# Side-chain swaps in a minibinder against a peptidase C1A protein

The target is Peptidase C1A papain C-terminal domain-containing protein.

Target sequence: MMLERMNPAALQSAVTEAGESWVPGTTSVSELSDSEKRLRLGAVPPAGAPTLEEREATAAANRESAAVTAATAPASYDLRDVGGRNFVSPVVDQGGCGSCVAFGSAATVEGTFRRQRNDANLAVDFSEAHLFYCIARAQGRNCSNGWWCDKGLDAFKTDGVVDEACYPYTAGDQNCSNRCSNWQSRLTRISNWHSINSVQAMKEWISTRGPLSCAFTVYNDFFSYRSGVYRHVSGAVAGGHCVSCVGYNDAGGYWICKNSWGRGWGDEGFFNIAYGQCGIDAEMWAVDGIVETGWLNGRKVLGLWGNDQDRNAWAYIDGGIGWRRIAFDNDTILACLLTDLSSAKLTKSPVNIYQEGGIIKQVYVF

Starting binder: SFAELMEELIEIAETGEASPERIRELLEELEGYDIEEIVEFIRPKFGLDIGDKDTKEELARAFIELVKELIN

In silico complex, binder last:
Amino acid sequence: MMLERMNPAALQSAVTEAGESWVPGTTSVSELSDSEKRLRLGAVPPAGAPTLEEREATAAANRESAAVTAATAPASYDLRDVGGRNFVSPVVDQGGCGSCVAFGSAATVEGTFRRQRNDANLAVDFSEAHLFYCIARAQGRNCSNGWWCDKGLDAFKTDGVVDEACYPYTAGDQNCSNRCSNWQSRLTRISNWHSINSVQAMKEWISTRGPLSCAFTVYNDFFSYRSGVYRHVSGAVAGGHCVSCVGYNDAGGYWICKNSWGRGWGDEGFFNIAYGQCGIDAEMWAVDGIVETGWLNGRKVLGLWGNDQDRNAWAYIDGGIGWRRIAFDNDTILACLLTDLSSAKLTKSPVNIYQEGGIIKQVYVF
Amino acid sequence: SFAELMEELIEIAETGEASPERIRELLEELEGYDIEEIVEFIRPKFGLDIGDKDTKEELARAFIELVKELIN
């Protein structure tokens, strides 16, 4: 099915006639050819999973209940503005390659990591090239046949992903050997991922934990989106697309999503999409947490806790860390680490802490 | 909202910057929530080798005590 170039004035009329108020226009992607537009997508449901059409039906059936404020979540939440802080990583551009799953996955992990650390300035930038040209490629995926959202997160869980500097992204199928020589020492993993099928649970997650990966059906009018609350009104199906949902607004009835088409599309690279539209909230995928390994430098020990369970001792670390268990291999190791941590807490001295999977393994008190 | 309440309490714990009156107000508001809700919010703040369910609840209570120590 060929994607025609859309006339902006005709599209504006179609939006108005449909009773919608979103603003179409010329964007960085609206004038692309059929094949180039399709290379901006790349979320392809695997065999045996619900089709994009089935996902649209599921989302549509839940539309009216989706606008109801969840009992345990606020009526709106935007990870770009949490008390004036922006937990969402910068907008990036996948270019002419169907790698959107790598971008939606990386964005979701990046936002979750910033939220986990409670640090909007945390310098995290994961390699979409490693995700797609190394891990997805090993699964037979490429720029032409795309990938699926859960596989992108599973790659973070099972393989780990390097930082962007280790393998900078450029669009186009390429050899995995372009990653840096020490890539094995630069991997970050997540602890787990899971799917969420309840709109209320999606809002609860976004408002307490971080963004959600999601997939939706892209219609040709979406390439012309500039602002407002998107609802499909015109144009043929282009394919499936993966993005990161970073917020919601019940009064307006929409999700807030981060795209990967650069800042010259949409609202500075973001879009608002009405609840129940295009299958976007039929299912979303959550990152449970980032596996942190490495040195934490210049930290303060704010609290110590233990109880009568064997070697059950914990330290509360500043800088967005929170509680970390002290190594419990034997009594001598625990006693040595606890002694240093206790001294640091009492004297208010800074520490460097080496953690391994969230367990304190080394302490250096200054 | 609950998220905003918890975020402010976490910031106070890390900085020590809040009046005793503000801390009391926030802790009073927190009493309207179950310990399980608090645990679920701070779950990312636990290490990945997280103790059993009872340990998680006790660590959430220990966090509250850490904040209370900033009063007086």

None of these binders has been made or assayed, so all structures and binding effects are predictions.

## F41->Y/L48->K/T55->S

At first pass, F41->Y/L48->K/T55->S seems to hurt predicted binding severely relative to the starting binder, our initial baseline. Binder L48 originally rests against target S191 and V291, while F41 only grazes target T208. Binder T55 meets target W305 and W314 and hydrogen-bonds to Q309 and N312. The mutant has no reliable bound position. A charge at 48 or a missing methyl at 55 could be responsible, but the effects cannot be separated.

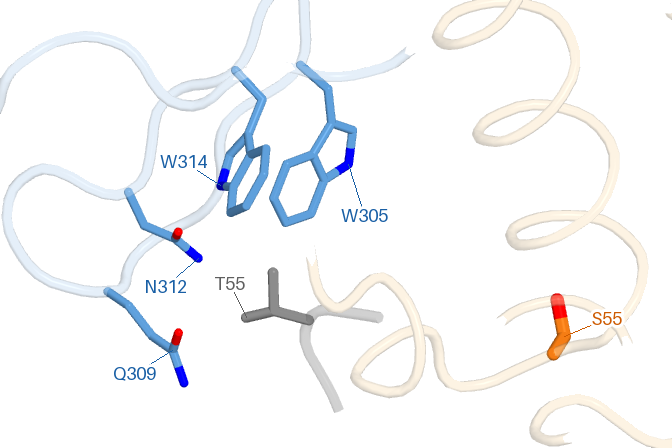
T55->S overlaid on the earlier pose, with the old side chain gray, the new one orange, and target W305, Q309, N312 and W314 blue. Each close-up shows one of several predicted models, with close polar atoms joined by dashes; the text counts only contacts that most of the models share.

## A13->L

With A13->L, the binder is predicted to hold the target far more loosely. Binder A13, in helix 1, just brushes target L302. Leucine may be too bulky there, although the mutant cannot be placed well enough to tell.

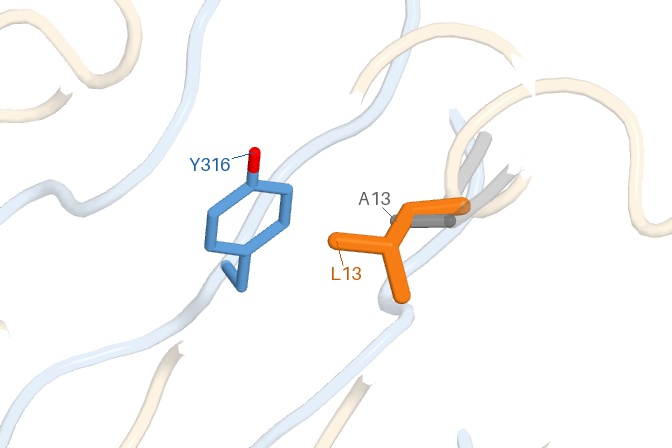
A13->L overlaid on the earlier pose, near target Y316.

## I10->Y/A13->N/F46->W

By computation, I10->Y/A13->N/F46->W appears to compromise binding badly. Binder I10 and A13 lightly touch target Y316 and L302, respectively, and F46 lies against target W323. All three side chains grow, so crowding is plausible, but no dependable complex emerges to locate the problem.

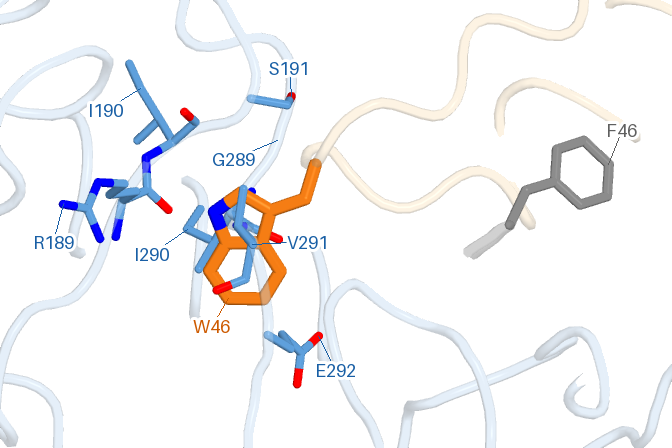
F46->W overlaid on the earlier pose, with target residues including S191, I290 and V291.

## E14->D

Swap in E14->D and the result is a stronger predicted binder, which becomes the baseline. Binder E14, in helix 1, sits against target loop residues D318 and G319 and hydrogen-bonds to the G320 backbone. Aspartate keeps these contacts and adds a hydrogen bond to the G319 backbone. Being one methylene shorter probably positions its carboxylate better against the loop. Elsewhere, binder P44, L48 and I50 gain contacts with target Q116, W314 and R325, respectively.

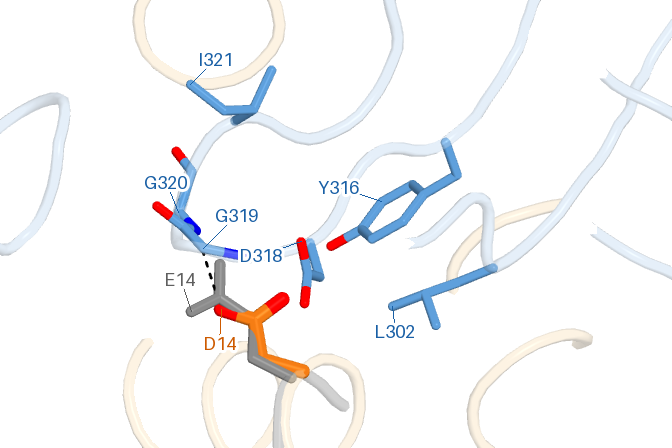
E14->D beside target D318, G319 and G320.

## P44->F/E58->Q

The pair P44->F/E58->Q seems to help modelled binding, and both swaps are carried forward. Binder P44, in helix 3, makes a backbone hydrogen bond to target Q116. Phenylalanine instead spreads across target T112, Q116 and R209, and nearby binder F41 now reaches R209 too. Binder position 58 leans on target W305 before and after. The ring plausibly covers the nonpolar parts of polar side chains, though removing the charge at 58 may also contribute.

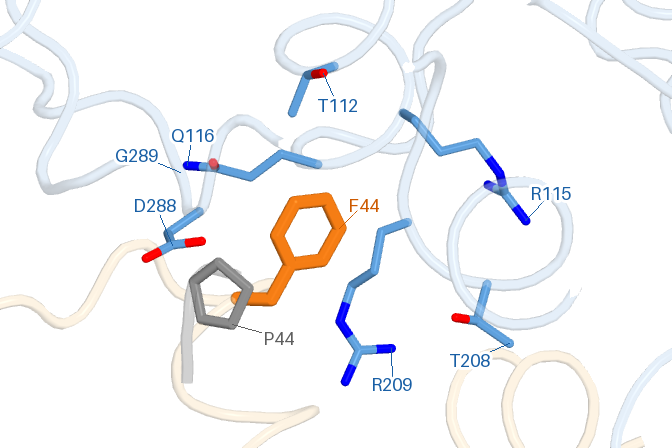
P44->F among target T112, Q116 and R209.

## F63->Y/L66->F

As for F63->Y/L66->F, the mutant is expected to bind much more loosely. In helix 4 of the baseline, both residues contact target Y316, and L66 also meets target L302. This hydrophobic patch may lack room for an added hydroxyl or a second ring. With no trustworthy pose, and no single swap for comparison, the cause stays open.

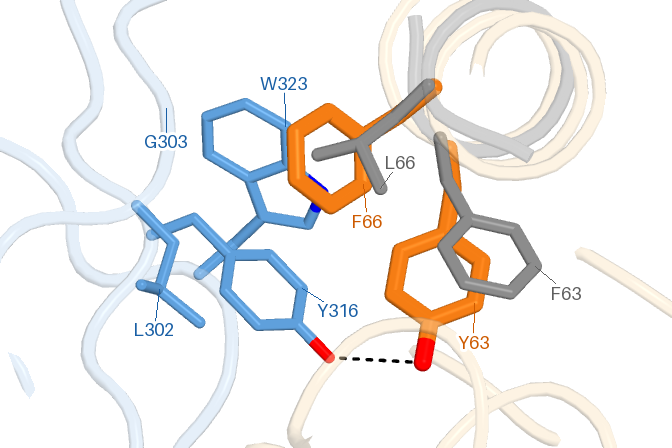
F63->Y/L66->F with target L302, G303, Y316 and W323.

## D54->N

In the calculation, D54->N appears to compromise binding sharply. Neither side chain at this helix 4 position keeps a steady hold on the target. Other contacts disappear: binder A3 leaves target T208, E7 loses its salt bridge to target R115, and F41 leaves target R209. Local contacts do not explain these losses.

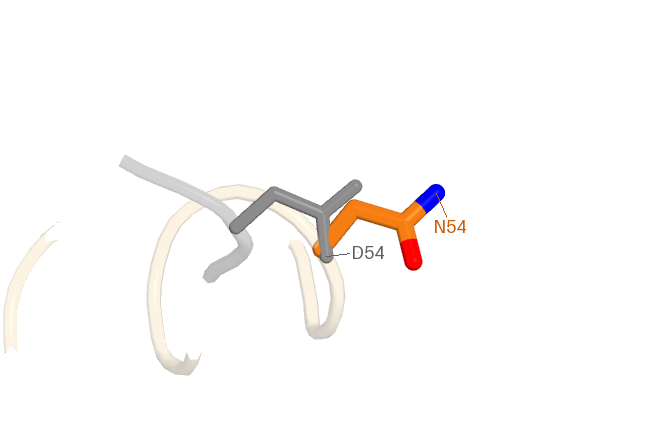
D54->N with the old binder overlaid on the new pose and no target residue close enough to draw.

## D14->S/F41->Q/F44->L

Introduce D14->S/F41->Q/F44->L and the binder ends up far weaker in prediction, with no convincing placement. The swaps remove the carboxylate that bonds to the backbone of target G319 and G320, along with both rings that rest on target R209. Disturbing two patches at once is a likely cause, but no swap can be singled out.

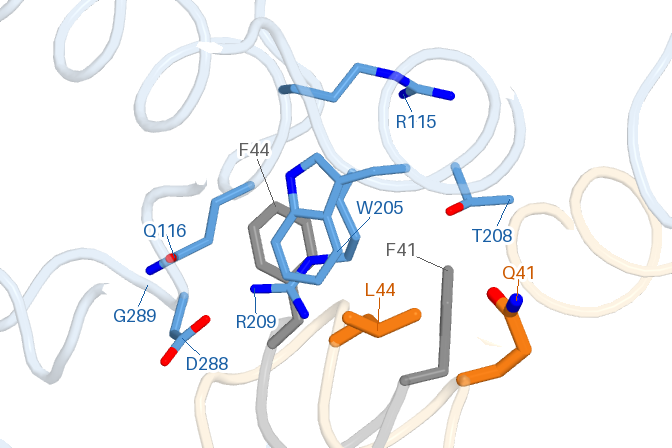
F41->Q/F44->L near target Q116, T208 and R209.

## I50->L

On its own, I50->L seems to hurt predicted binding greatly. Binder I50, in a loop, nestles against target W314, R325 and I359, whereas the mutant's position on the target is uncertain. Leucine has the same size and differs only in branching, so the contacts offer no clear reason for so large an effect.

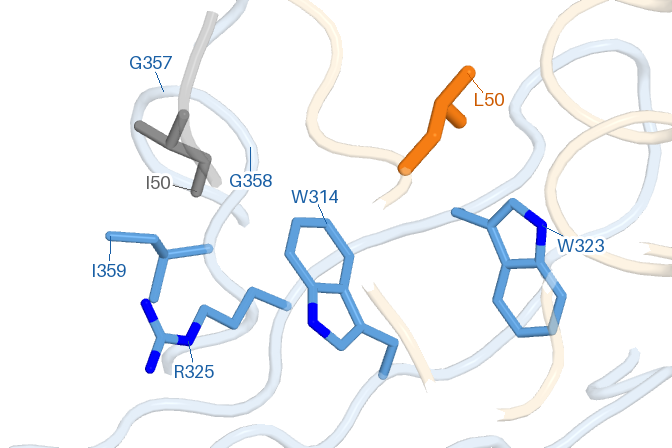
I50->L overlaid on the earlier pose, beside target W314, R325 and I359.

## I10->S

With I10->S, the binder is computed to grip much more loosely and finds no reliable pose. Binder I10 only skims target Y316 and G320, so direct contacts explain little. Isoleucine may support the binder's own helical packing, a role that neither small, polar serine nor the bulkier tyrosine tried earlier would necessarily fill.

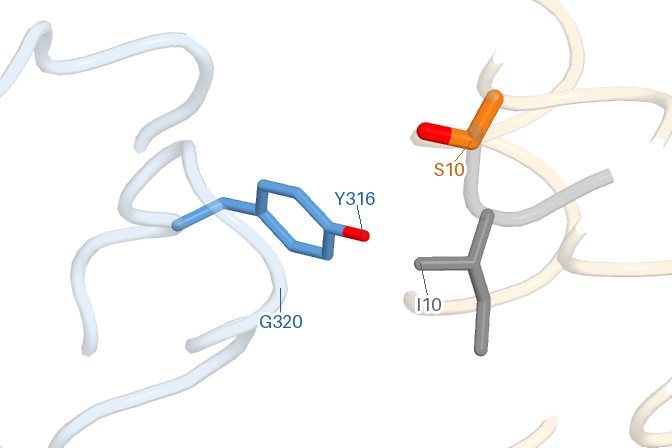
I10->S overlaid on the earlier pose, near target Y316 and G320.

## K56->E

By prediction, K56->E appears to boost binding, and it joins the baseline. Neither residue at this helix 4 position makes lasting contact with the target. Binder L48 actually loses target W323, and I50 loses target R325 and I359. The contacts therefore do not account for the gain, which might be an indirect effect of reversing the charge.

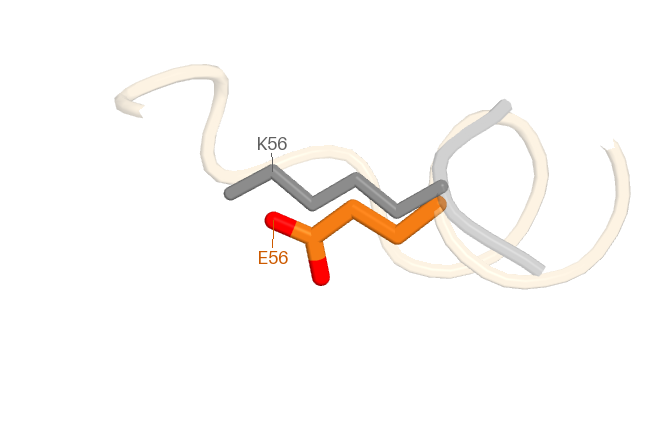
K56->E, with no target residue near enough to show.

## A3->E/E7->D/G47->P

Swap in A3->E/E7->D/G47->P and the predicted result is a weaker binder. Binder position 3 stays against target T208, and D7 retains the salt bridge to target R115 while also touching N118. In the binder's loop, G47 grazes target Q116, I290 and V291, whereas proline presses on target R324 and G358. Despite gains elsewhere, binder F46 loses its backbone hydrogen bond to target R324, and D49 leaves target S191 and V291. Rigid proline may distort the loop, although it is not tested alone.

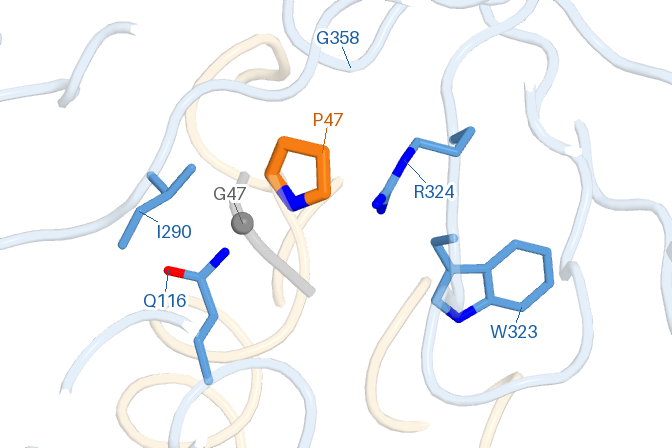
G47->P with target Q116, R324 and G358.

## D54->N in the E56 background

Applied to the current baseline, D54->N seems neutral for predicted binding and is not kept. Binder D54 makes glancing contact with target Q309, and asparagine has no consistent partner. The same swap is very costly before K56->E, which suggests that its effect depends on the surrounding sequence.

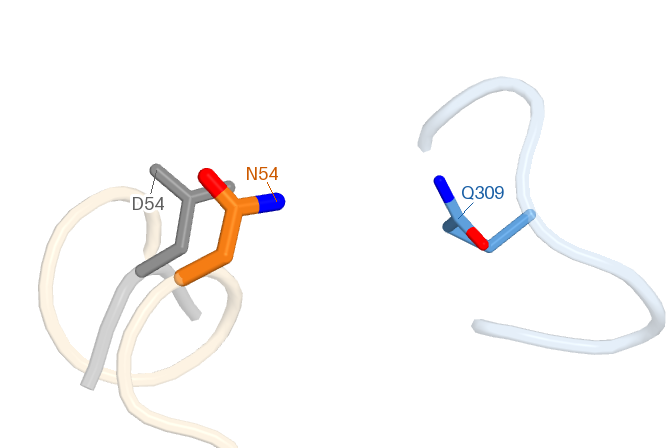
D54->N near target Q309.

## F44->W

As for F44->W, the modelled binder holds the target more loosely. Tryptophan keeps target Q116 and R209 but exchanges T112 for R115 and D288. Neighboring binder K45 gains a backbone hydrogen bond to target Q116 but loses its bond to the R115 backbone, and binder D49 leaves target V291. The larger ring probably fits less well and displaces its neighbors.

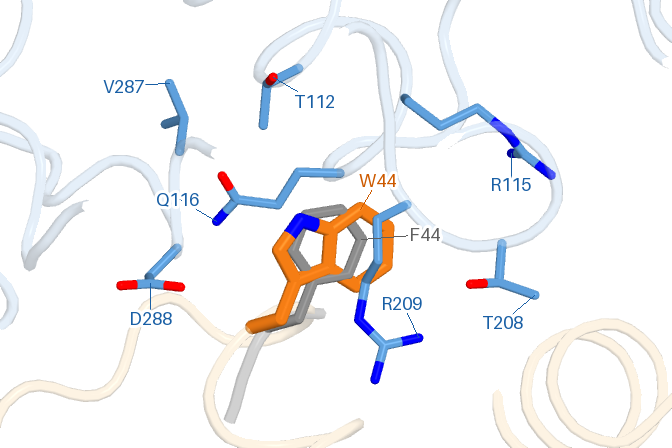
F44->W among target T112, R115, Q116, R209 and D288.

## L66->I

Computationally, L66->I appears to be neutral, so leucine stays. Binder L66 contacts target L302 and Y316, while isoleucine contacts Y316 and W323. Binder D49 also loses target V291. Trading one hydrophobic partner for another presumably leaves the balance about even.

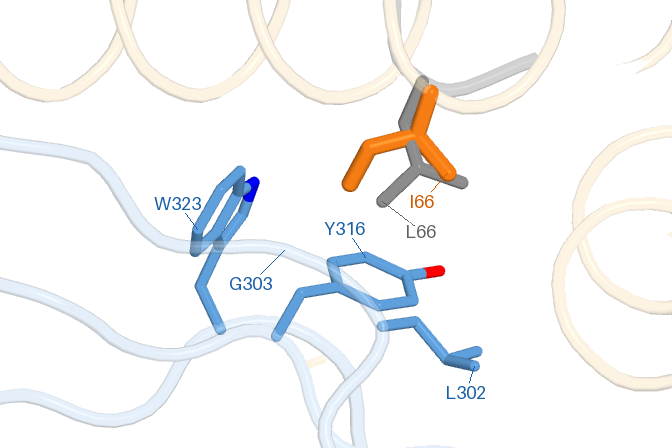
L66->I beside target L302, Y316 and W323.

## A3->E/I50->S/E57->K

Introduce A3->E/I50->S/E57->K and the binder ends up stronger in prediction, so all three swaps are retained. Binder E3 keeps alanine's contact with target T208 and adds a salt bridge to R209, while the bridge from binder E7 to target R115 is lost. Binder S50 touches target W314 as isoleucine does, and position 57 has no steady partner either way. The new ion pair is an attractive explanation, but it is not isolated, and E3 does not form it in the earlier mutant with D7 and P47.

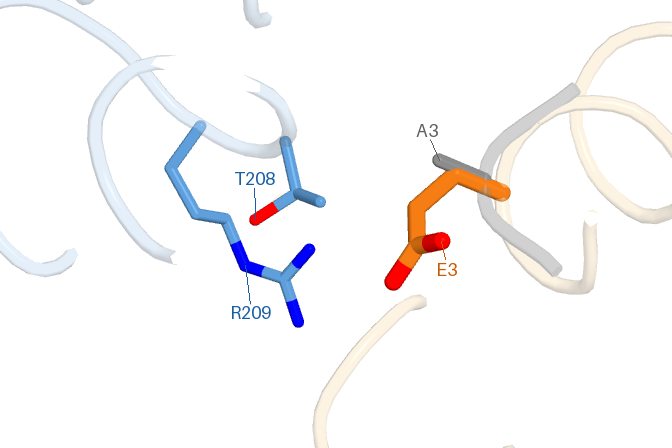
A3->E beside target T208 and R209.

## The resulting binder and what the target favors

The best design carries A3->E/E14->D/P44->F/I50->S/K56->E/E57->K/E58->Q. It is predicted to bind far better than the start, with a confidently modelled interface.

Final sequence: SFEELMEELIEIADTGEASPERIRELLEELEGYDIEEIVEFIRFKFGLDSGDKDTEKQLARAFIELVKELIN

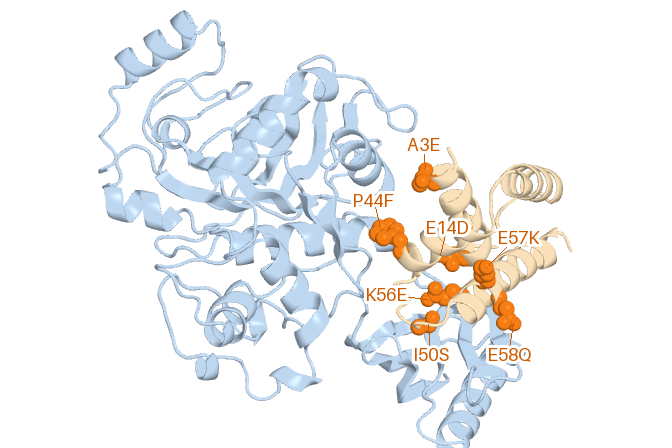
The whole final complex, with the target pale blue, the binder pale orange and side chains that differ from the start as orange spheres.

The predictions favor a largely hydrophobic binder face, built from F46, T55, L59, A62, F63 and L66, over target W305, W314, Y316 and W323. Leucine and isoleucine serve about equally at 66. Around this face, they favor a short carboxylate at binder position 14 for the backbone of target G319 and G320, and phenylalanine at 44 for target T112, Q116 and R209. Binder K45 supplies hydrogen bonds to the target backbone, and glutamate at 3 may help by pairing with target R209. Away from direct contact, glutamate is preferred to lysine at 56.

The predictions disfavor serine at binder position 10, leucine at 13 and tryptophan at 44. Leucine at 50 also fares poorly, although serine is accommodated there in a later combination. Proline at 47 and larger side chains at 63 and 66 are suspect, but that evidence comes only from combined swaps.